# Substitutions in an antibody Fv modelled against aspartate 1-decarboxylase

The target was bacterial aspartate 1-decarboxylase, the enzyme that makes β-alanine for pantothenate synthesis. The site combined an acidic helix, a basic loop and a partly hydrophobic segment running from a loop into a strand.

Target sequence: MERIMCKSKLHRATVTQAELYYEGSVTIDADLMDAADIIPYEKIQVVNINNGSRFESYAIQGKRRSGTICINGAAARNAAVGDHIIIITYANYTEEELKTFKPTIILMDKDNKIKDIKHTNEILEV

Starting antibody Fv: VH: QVQLQQSGPRLVRPSQTLSLTCAISGDSVSNTTAAWSWIRQSPSRGLEWLGRTLFYNRWKDDYAVSVKSRITVNPDTSRNQFTLQLNSVTPEDTALYYCAREHYDIAKMDFYFHYWGQGTLVTVSS VL: QSALTQPASVSGSPGQSITISCTGTSSDGRYWKYVSWYQQHPDKAPKVLLYEVSKRASGVSSRFSGSKSGNTASLTISGLQAEDQADYHCSSDSAEDPDVFGGGTKLTVL

The two are predicted to dock like this:
């Protein structure tokens, strides 16, 4: 049996550009893609914290060290520059792979720099 | 302490492939906080970054636009080294070639060329 | 020609302060976060002085400081010493490439 698991996320990223008339995709700084284990054309889910919208797209590689998060295409109607979003990836894991599974959670600052990287499969009470 | 030792030919004919090797001691080519770069220096163009290879979950390559169609940078984990291949060279590729260990800490967003090889002067001429 | 412009040469006397500029062609702030400075003595590989505009690399004297305003970064060397005579290179990211070097500045200590 395979389970669909949250593989990684970029938590509270800031939208830097929205380009309505470009082909649908999300352009992501390649350093952020590396940290979140995202490759070009990988399916992503975007959740907009500011307005609650949710959409699916795919990642394309943005320039390293740029902090770029650009929403391209019709999805640009669901996000404004400056909005805070969560970019989430999922993958299928076998029961064997789940024995060592840990999601990768990237916590972002206001400039789209990484504040912290967490790897945990534990649910902690707070 | 990290040390980089370069090797390779000092004379290459036009249209041939320039190949250089950089052997690493005191670190691993698969260190996730490092990238492994080639940089060249000439009187007319100064320092010129050519490309890098790095490991962060996967091997990634990054090449300067000016040489992107002709360059390959390859890691060799078994020998703990990395190589430069530059195809179809011309006399304009004559330069002092450096390999460098780049501190490339995506988690802390720290990037700079920390350790450099001794340099190899490569002449491209008939 | 380089996308980062540095003066070809600067000079100063021992004990003085000097400043070397590095100016990019783009004012987009996304491309000017990671400016680094390198010192290069004759026949030697470059040595990093500063990264991320103003952070000093390990073992680098506090006489070296950095700043940025708009698309211009600056390296300041205070208390100039004879051994500071060298070439100085800036680097940053650009719109096209992740690492671009300036043309270099020759510092002469008089």
């Amino acid at each position: 049996m395979e389970r669909i698991m949250c593989k990684s996320k970029l938590h509270r990223a800031t939208v830097t550009q929205a380009e309505l008339y470009y082909e649908g995709s999300v352009t992501i700084d390649a350093d952020l893609m590396d940290a979140a284990d995202i490759i070009p054309y990988e399916k992503i889910q975007v959740v907009n914290i500011n307005n609650g919208s949710r959409f699916e797209s795919y990642a394309i590689q943005g320039k390293r060290r740029s902090g770029t998060i650009c929403i391209n295409g019709a999805a640009a109607r669901n996000a404004a520059v400056g909005d805070h979003i969560i970019i989430i990836t999922y993958a299928n894991y076998t029961e064997e792979e789940l024995k060592t599974f840990k999601p990768t959670i990237i916590l972002m600052d206001k400039d789209n720099k990484i504040k912290d990287i967490k790897h945990t499969n534990e649910i902690l009470e707070v | 302490q990290v040390q980089l030792q370069q090797s390779g030919p000092r004379l290459v004919r036009p249209s041939q492939t320039l190949s250089l090797t950089c052997a690493i001691s005191g670190d691993s080519v698969s260190n996730t906080t490092a990238a492994w770069s080639w940089i060249r220096q000439s009187p007319s163009r100064g320092l010129e970054w050519l490309g890098r290879t790095l490991f962060y979950n996967r091997w990634k390559d990054d090449y300067a636009v000016s040489v992107k169609s002709r360059i390959t940078v390859n890691p060799d984990t078994s020998r703990n080294q990395f190589t430069l291949q530059l195809n179809s060279v011309t006399p304009e590729d004559t330069a002092l070639y450096y390999c460098a260990r780049e501190h490339y800490d995506i988690a802390k967003m720290d990037f700079y060329f920390h350790y450099w090889g001794q340099g190899t002067l490569v002449t491209v001429s008939s | 020609q380089s996308a980062l412009t540095q003066p070809a040469s600067v000079s100063g006397s021992p004990g003085q302060s000097i400043t070397i500029s590095c100016t990019g062609t783009s004012s987009d702030g996304r491309y000017w976060k990671y400016v680094s400075w390198y010192q290069q003595h004759p026949d030697k590989a470059p040595k990093v002085l500063l990264y991320e505009v103003s952070k000093r690399a390990s073992g680098v004297s506090s006489r070296f400081s950095g700043s940025k305003s708009g698309n211009t970064a600056s390296l300041t060397i205070s208390g100039l010493q004879a051994e500071d005579q060298a070439d100085y290179h800036c680097s940053s990211d650009s719109a096209e490439d992740p690492d671009v070097f300036g043309g270099g500045t020759k510092l002469t200590v008089l």

Residues were numbered sequentially along each chain, without an antibody numbering scheme. On the target, the helix carried Asp31, Asp34 and Ala35, with Asp37 just beyond it. The basic loop held Lys63, Arg64 and Arg65, and the third segment ran from Lys113 to Ile117.

All structures and outcomes here reflect computational prediction, and none was measured in a laboratory. Each step was made on, and compared with, the best design so far.

## Step 1: Heavy-chain alanine 107 to methionine

Changing heavy-chain alanine 107 to methionine, in CDR-H3, made predicted binding stronger. Alanine had reached only target Ile117, whereas methionine lay against Ile114, Asp116 and Ile117. Its long, flexible, nonpolar side chain probably covered the isoleucines better than a methyl group could. The gain came despite a lost salt bridge between light-chain Glu52 and target Lys113, and the substitution was carried forward.

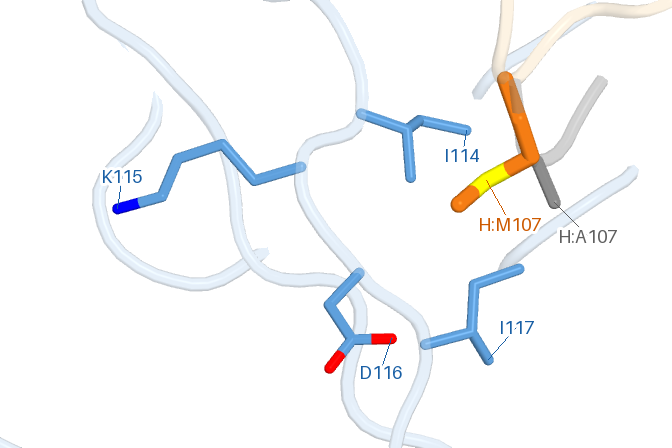
Heavy-chain alanine 107 to methionine beside target Ile114, Asp116 and Ile117, with the old side chain gray, the new one orange and target residues blue. Here and below, any dashes link polar atoms that lie close in one sampled model; only those that persist from model to model count as bonds in the text.

## Step 2: Heavy-chain methionine 109 to asparagine and phenylalanine 111 to leucine

With heavy-chain methionine 109 changed to asparagine and phenylalanine 111 to leucine, predicted affinity fell. Methionine had rested against target Lys113, but asparagine only grazed it and Arg65. Leucine kept phenylalanine's contact with target Arg65, although that arginine lost its salt bridge to light-chain Asp99. Both CDR-H3 substitutions reduced nonpolar surface, a plausible cost that this step could not assign to either. Neither was kept.

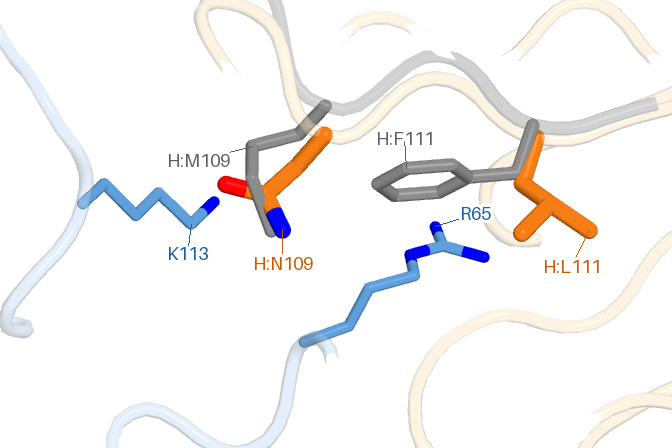
Heavy-chain methionine 109 to asparagine and phenylalanine 111 to leucine, with target Arg65 and Lys113.

## Step 3: Heavy-chain glutamate 102 to isoleucine and light-chain tyrosine 34 to glutamate

The combination of heavy-chain glutamate 102 to isoleucine and light-chain tyrosine 34 to glutamate was predicted to be severely damaging and was discarded. The CDR-L1 tyrosine had lain against target Arg65, while the CDR-H3 glutamate had been marginally in contact with it. Neither replacement engaged the target steadily. Loss of the aromatic ring, of the heavy-chain negative charge near the arginine, or of both may have been responsible.

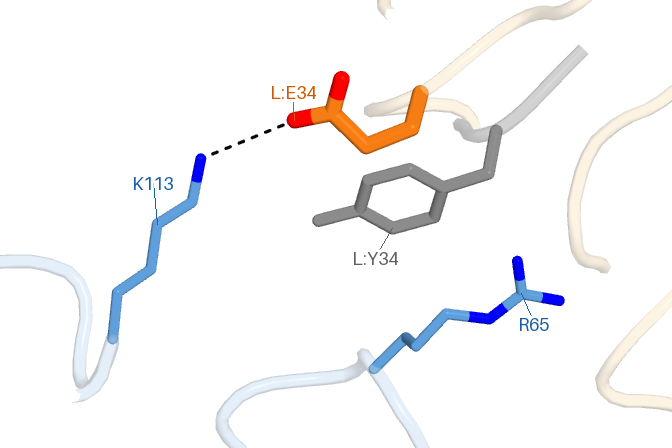
Light-chain tyrosine 34 to glutamate, with target Arg65 and Lys113.

## Step 4: Heavy-chain tyrosine 56 to tryptophan and light-chain aspartate 93 to threonine

When heavy-chain tyrosine 56 was changed to tryptophan and light-chain aspartate 93 to threonine, the modelled interface deteriorated sharply. In CDR-H2, tryptophan stayed against target Asp34 and hydrogen-bonded to its backbone, but gave up tyrosine's contact with Ala35. In CDR-L3, threonine lost aspartate's salt bridge to target Lys63 and merely brushed Arg65. Either a poorly fitting larger ring or a looser hold on the basic loop could explain the decline, and both substitutions were dropped.

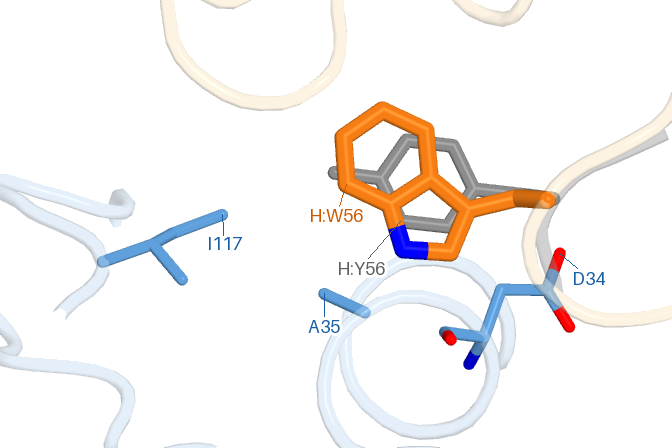
Heavy-chain tyrosine 56 to tryptophan, with target Asp34, Ala35 and Ile117.

## Step 5: Light-chain lysine 33 to arginine and tyrosine 34 to serine

The variant changing light-chain lysine 33 to arginine and tyrosine 34 to serine came out behind in the prediction and was set aside. Lysine had scarcely reached target Ser66, whereas arginine hydrogen-bonded to the backbones of Arg65, Ser66 and Asp111. Serine, however, lost tyrosine's contact with target Arg65, and heavy-chain Asn57 lost its hydrogen bonds to the target helix. The new bonds apparently did not repay those losses.

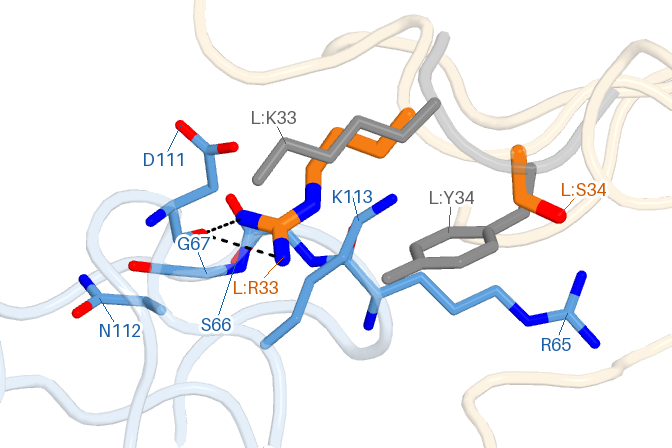
Light-chain lysine 33 to arginine and tyrosine 34 to serine near target Arg65, Ser66 and Asp111, with the old binder laid onto the new pose.

## Step 6: Heavy-chain arginine 52 to glutamine and lysine 60 to asparagine

Changing heavy-chain arginine 52 to glutamine and lysine 60 to asparagine, both in CDR-H2, made predicted binding much weaker. Glutamine removed a positive charge from beside target Arg64 and Arg65 but made little contact itself. Asparagine replaced lysine's salt bridge to target Asp34 with a hydrogen bond. Any relief of repulsion seemed outweighed by the loss of that ion pair or of some role of the arginine, and the pair was not retained.

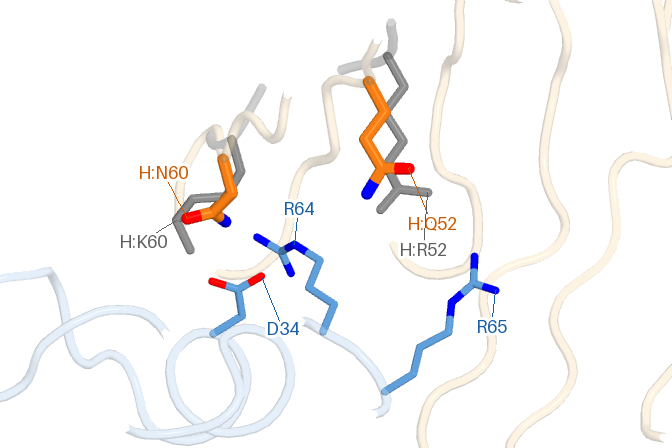
Heavy-chain arginine 52 to glutamine and lysine 60 to asparagine, with target Asp34, Arg64 and Arg65.

## Step 7: Heavy-chain arginine 52 to glutamate

With the single substitution of heavy-chain arginine 52 to glutamate, predicted affinity fell steeply. An acid might have attracted target Arg64 and Arg65, yet it only skimmed Arg65, while heavy-chain Asn57 lost contact with target Ala35 and Asp37. The arginine, which stayed, may have supported the shape of CDR-H2. That would also fit the glutamine variant, although the contacts did not establish a cause.

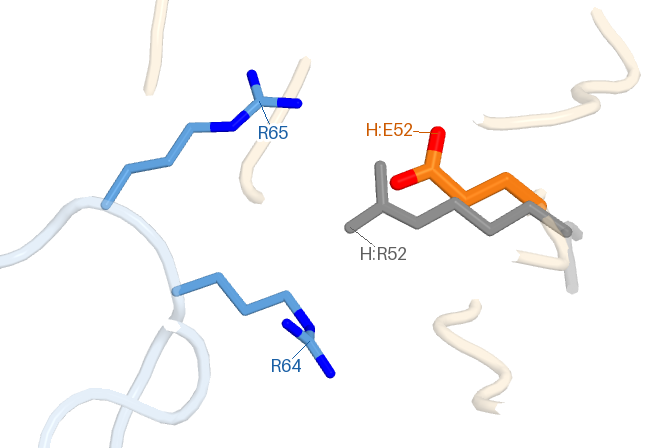
Heavy-chain arginine 52 to glutamate, with target Arg64 and Arg65.

## Step 8: Heavy-chain phenylalanine 111 to leucine

On its own, heavy-chain phenylalanine 111 to leucine was predicted to be highly damaging and was rejected. Both side chains touched target Arg65, so the contacts alone did not explain the result. A flat aromatic ring may suit arginine's guanidinium group better than a branched aliphatic chain does. Why the same substitution cost less alongside heavy-chain Asn109 in step 2 remained unclear.

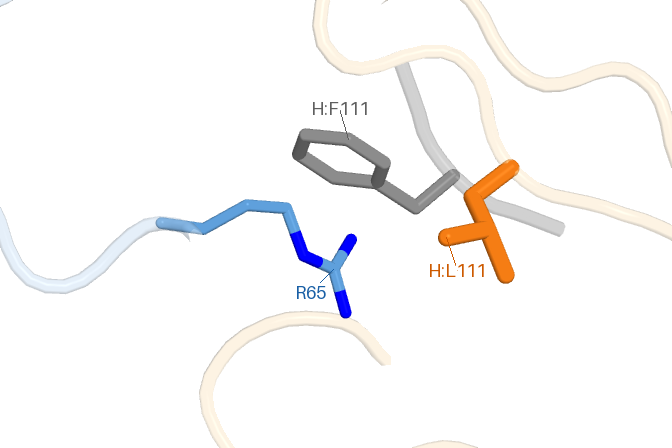
Heavy-chain phenylalanine 111 to leucine, with target Arg65.

## Step 9: Heavy-chain lysine 60 to arginine and light-chain lysine 33 to aspartate

Together, heavy-chain lysine 60 to arginine and light-chain lysine 33 to aspartate left predicted binding about the same. Arginine preserved the salt bridge to target Asp34, though it brought its charge near Arg64. Aspartate made no lasting contact where lysine had made very little. The pair was probably tolerated because it conserved the ion pair and otherwise altered a peripheral position. The best design so far kept both lysines.

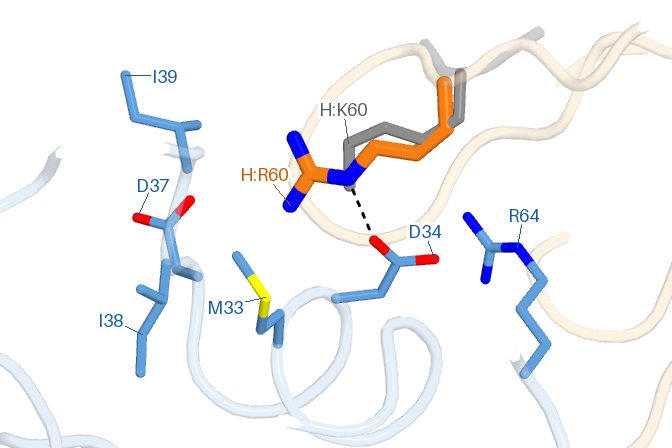
Heavy-chain lysine 60 to arginine, with target Asp34, Asp37 and Arg64.

## Step 10: Heavy-chain aspartate 110 to glutamate and light-chain aspartate 93 to glutamine

After heavy-chain aspartate 110 was changed to glutamate and light-chain aspartate 93 to glutamine, the modelled interface improved. Glutamine surrendered the salt bridge to target Lys63 but hydrogen-bonded to the backbone of Arg64 and settled against Arg65. Its longer amide side chain thus engaged the loop in a way threonine had not. Neither acid at heavy-chain position 110 contacted the target steadily, but an indirect contribution could not be excluded. Both substitutions were carried forward.

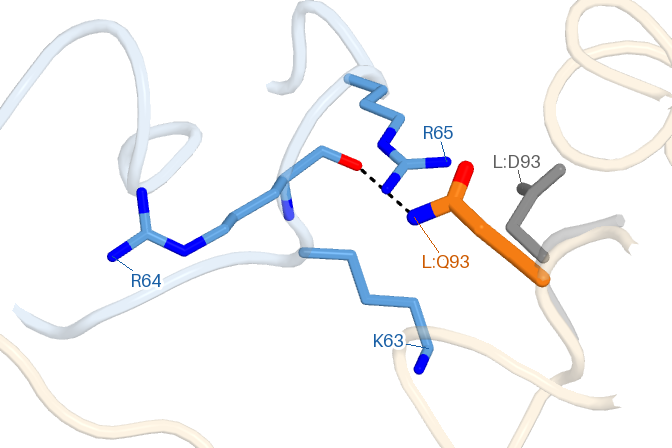
Light-chain aspartate 93 to glutamine, with target Lys63, Arg64 and Arg65.

## Step 11: Light-chain tyrosine 34 to histidine

Light-chain tyrosine 34 to histidine gave weaker predicted binding and was not adopted. Histidine remained against target Arg65 and added a hydrogen bond to its backbone, but light-chain Ser94 lost its backbone hydrogen bond with target Lys63. Tyrosine's larger, more electron-rich ring may have been the better partner for arginine, an inference consistent with the glutamate and serine variants.

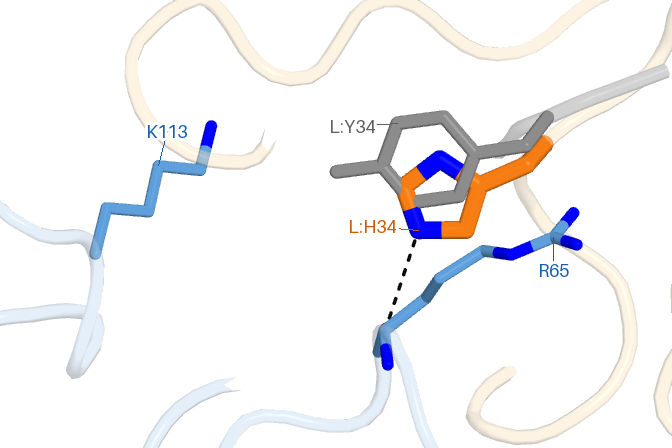
Light-chain tyrosine 34 to histidine, with target Arg65 and Lys113.

## Step 12: Heavy-chain methionine 107 to asparagine

Heavy-chain methionine 107 to asparagine came out far behind in the prediction, so methionine remained. Asparagine touched target Ile117 but no longer Ile114 or Asp116, and heavy-chain Asn57 lost its hydrogen bonds to the target helix. Taken with the alanine comparison, this suggested that the patch rewarded both reach and nonpolar character.

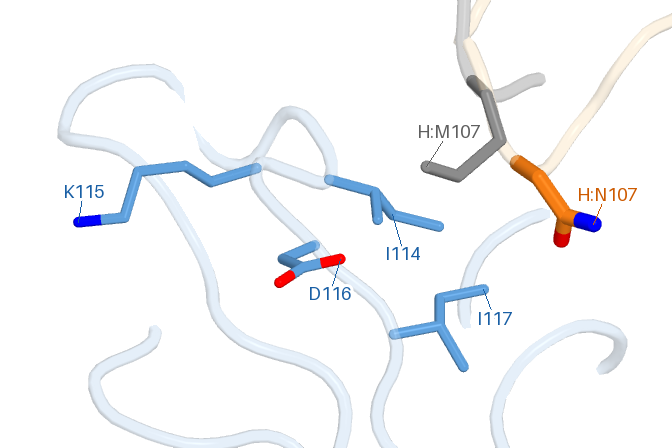
Heavy-chain methionine 107 to asparagine, with target Ile114, Asp116 and Ile117.

## Step 13: Light-chain aspartate 99 to glutamate

When light-chain aspartate 99 was changed to glutamate, predicted affinity rose, and the substitution was carried forward. Both acids formed a salt bridge from CDR-L3 to target Arg65, so no new contact accounted for the gain. The extra methylene group may have let the carboxylate meet the arginine at a better distance or angle.

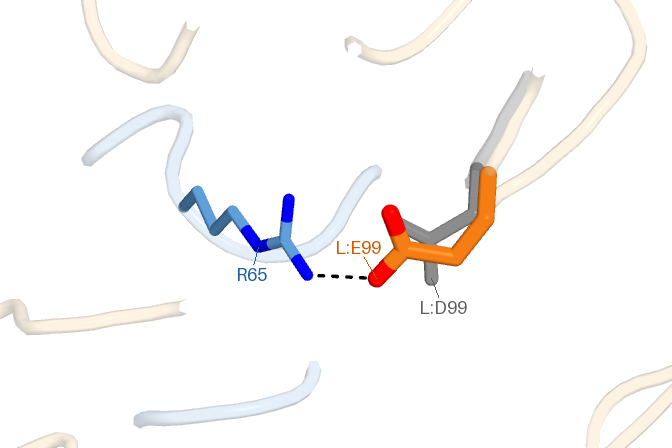
Light-chain aspartate 99 to glutamate, with target Arg65.

## Step 14: Light-chain proline 98 to arginine

Light-chain proline 98 to arginine was predicted to be damaging and was left out. Proline had made glancing contact with target Lys63 and Arg65, while arginine found no stable partner on the target. The substitution may have loosened CDR-L3 by removing proline's backbone constraint, or added unfavourable positive charge near the basic loop.

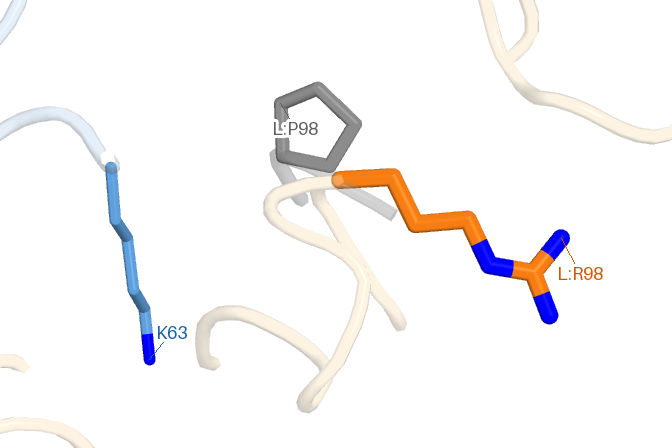
Light-chain proline 98 to arginine, with target Lys63.

## The substitutions combined

The best design overall was that of step 13. It combined heavy-chain alanine 107 to methionine and aspartate 110 to glutamate with light-chain aspartate 93 to glutamine and aspartate 99 to glutamate. Its predicted binding was far stronger than that of the starting Fv, and its interface was modelled with confidence.

Final sequence: VH: QVQLQQSGPRLVRPSQTLSLTCAISGDSVSNTTAAWSWIRQSPSRGLEWLGRTLFYNRWKDDYAVSVKSRITVNPDTSRNQFTLQLNSVTPEDTALYYCAREHYDIMKMEFYFHYWGQGTLVTVSS VL: QSALTQPASVSGSPGQSITISCTGTSSDGRYWKYVSWYQQHPDKAPKVLLYEVSKRASGVSSRFSGSKSGNTASLTISGLQAEDQADYHCSSQSAEDPEVFGGGTKLTVL

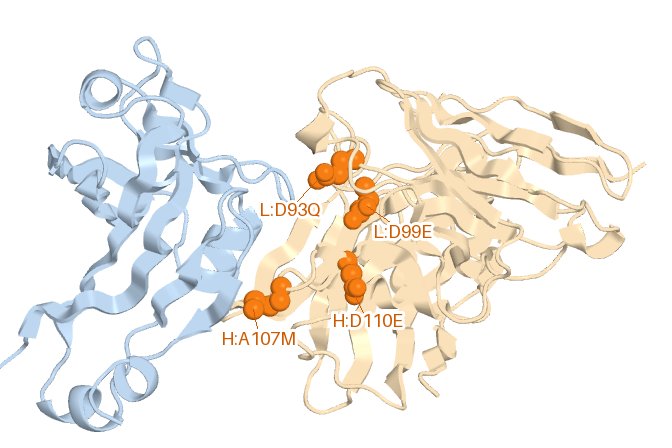
The whole final complex, with the target pale blue, the binder pale orange and side chains that differ from the start as orange spheres.

At the target's basic loop, the predictions favoured surrounding Arg65 with aromatic rings, from heavy-chain Phe111 and light-chain Tyr34, and with acids, from light-chain Glu99 and the retained heavy-chain Glu102. Light-chain Gln93 bonded to that loop's backbone, although it was assessed only together with heavy-chain Glu110. Over target Ile114 and Ile117, they favoured a long nonpolar side chain at heavy-chain position 107. Along the acidic stretch, the best design kept heavy-chain Tyr56 and Tyr104 against the helix, with heavy-chain Lys60 and Arg58 supplying positive charge to target Asp34 and Asp37, respectively.

The predictions disfavoured shrinking or removing the rings beside target Arg65, placing a short polar residue at heavy-chain position 107, and exchanging light-chain Pro98 for arginine. They also argued against reversing the charge of heavy-chain Arg52 merely because it lay near other arginines, or trading a well-fitted aromatic side chain for extra hydrogen bonds.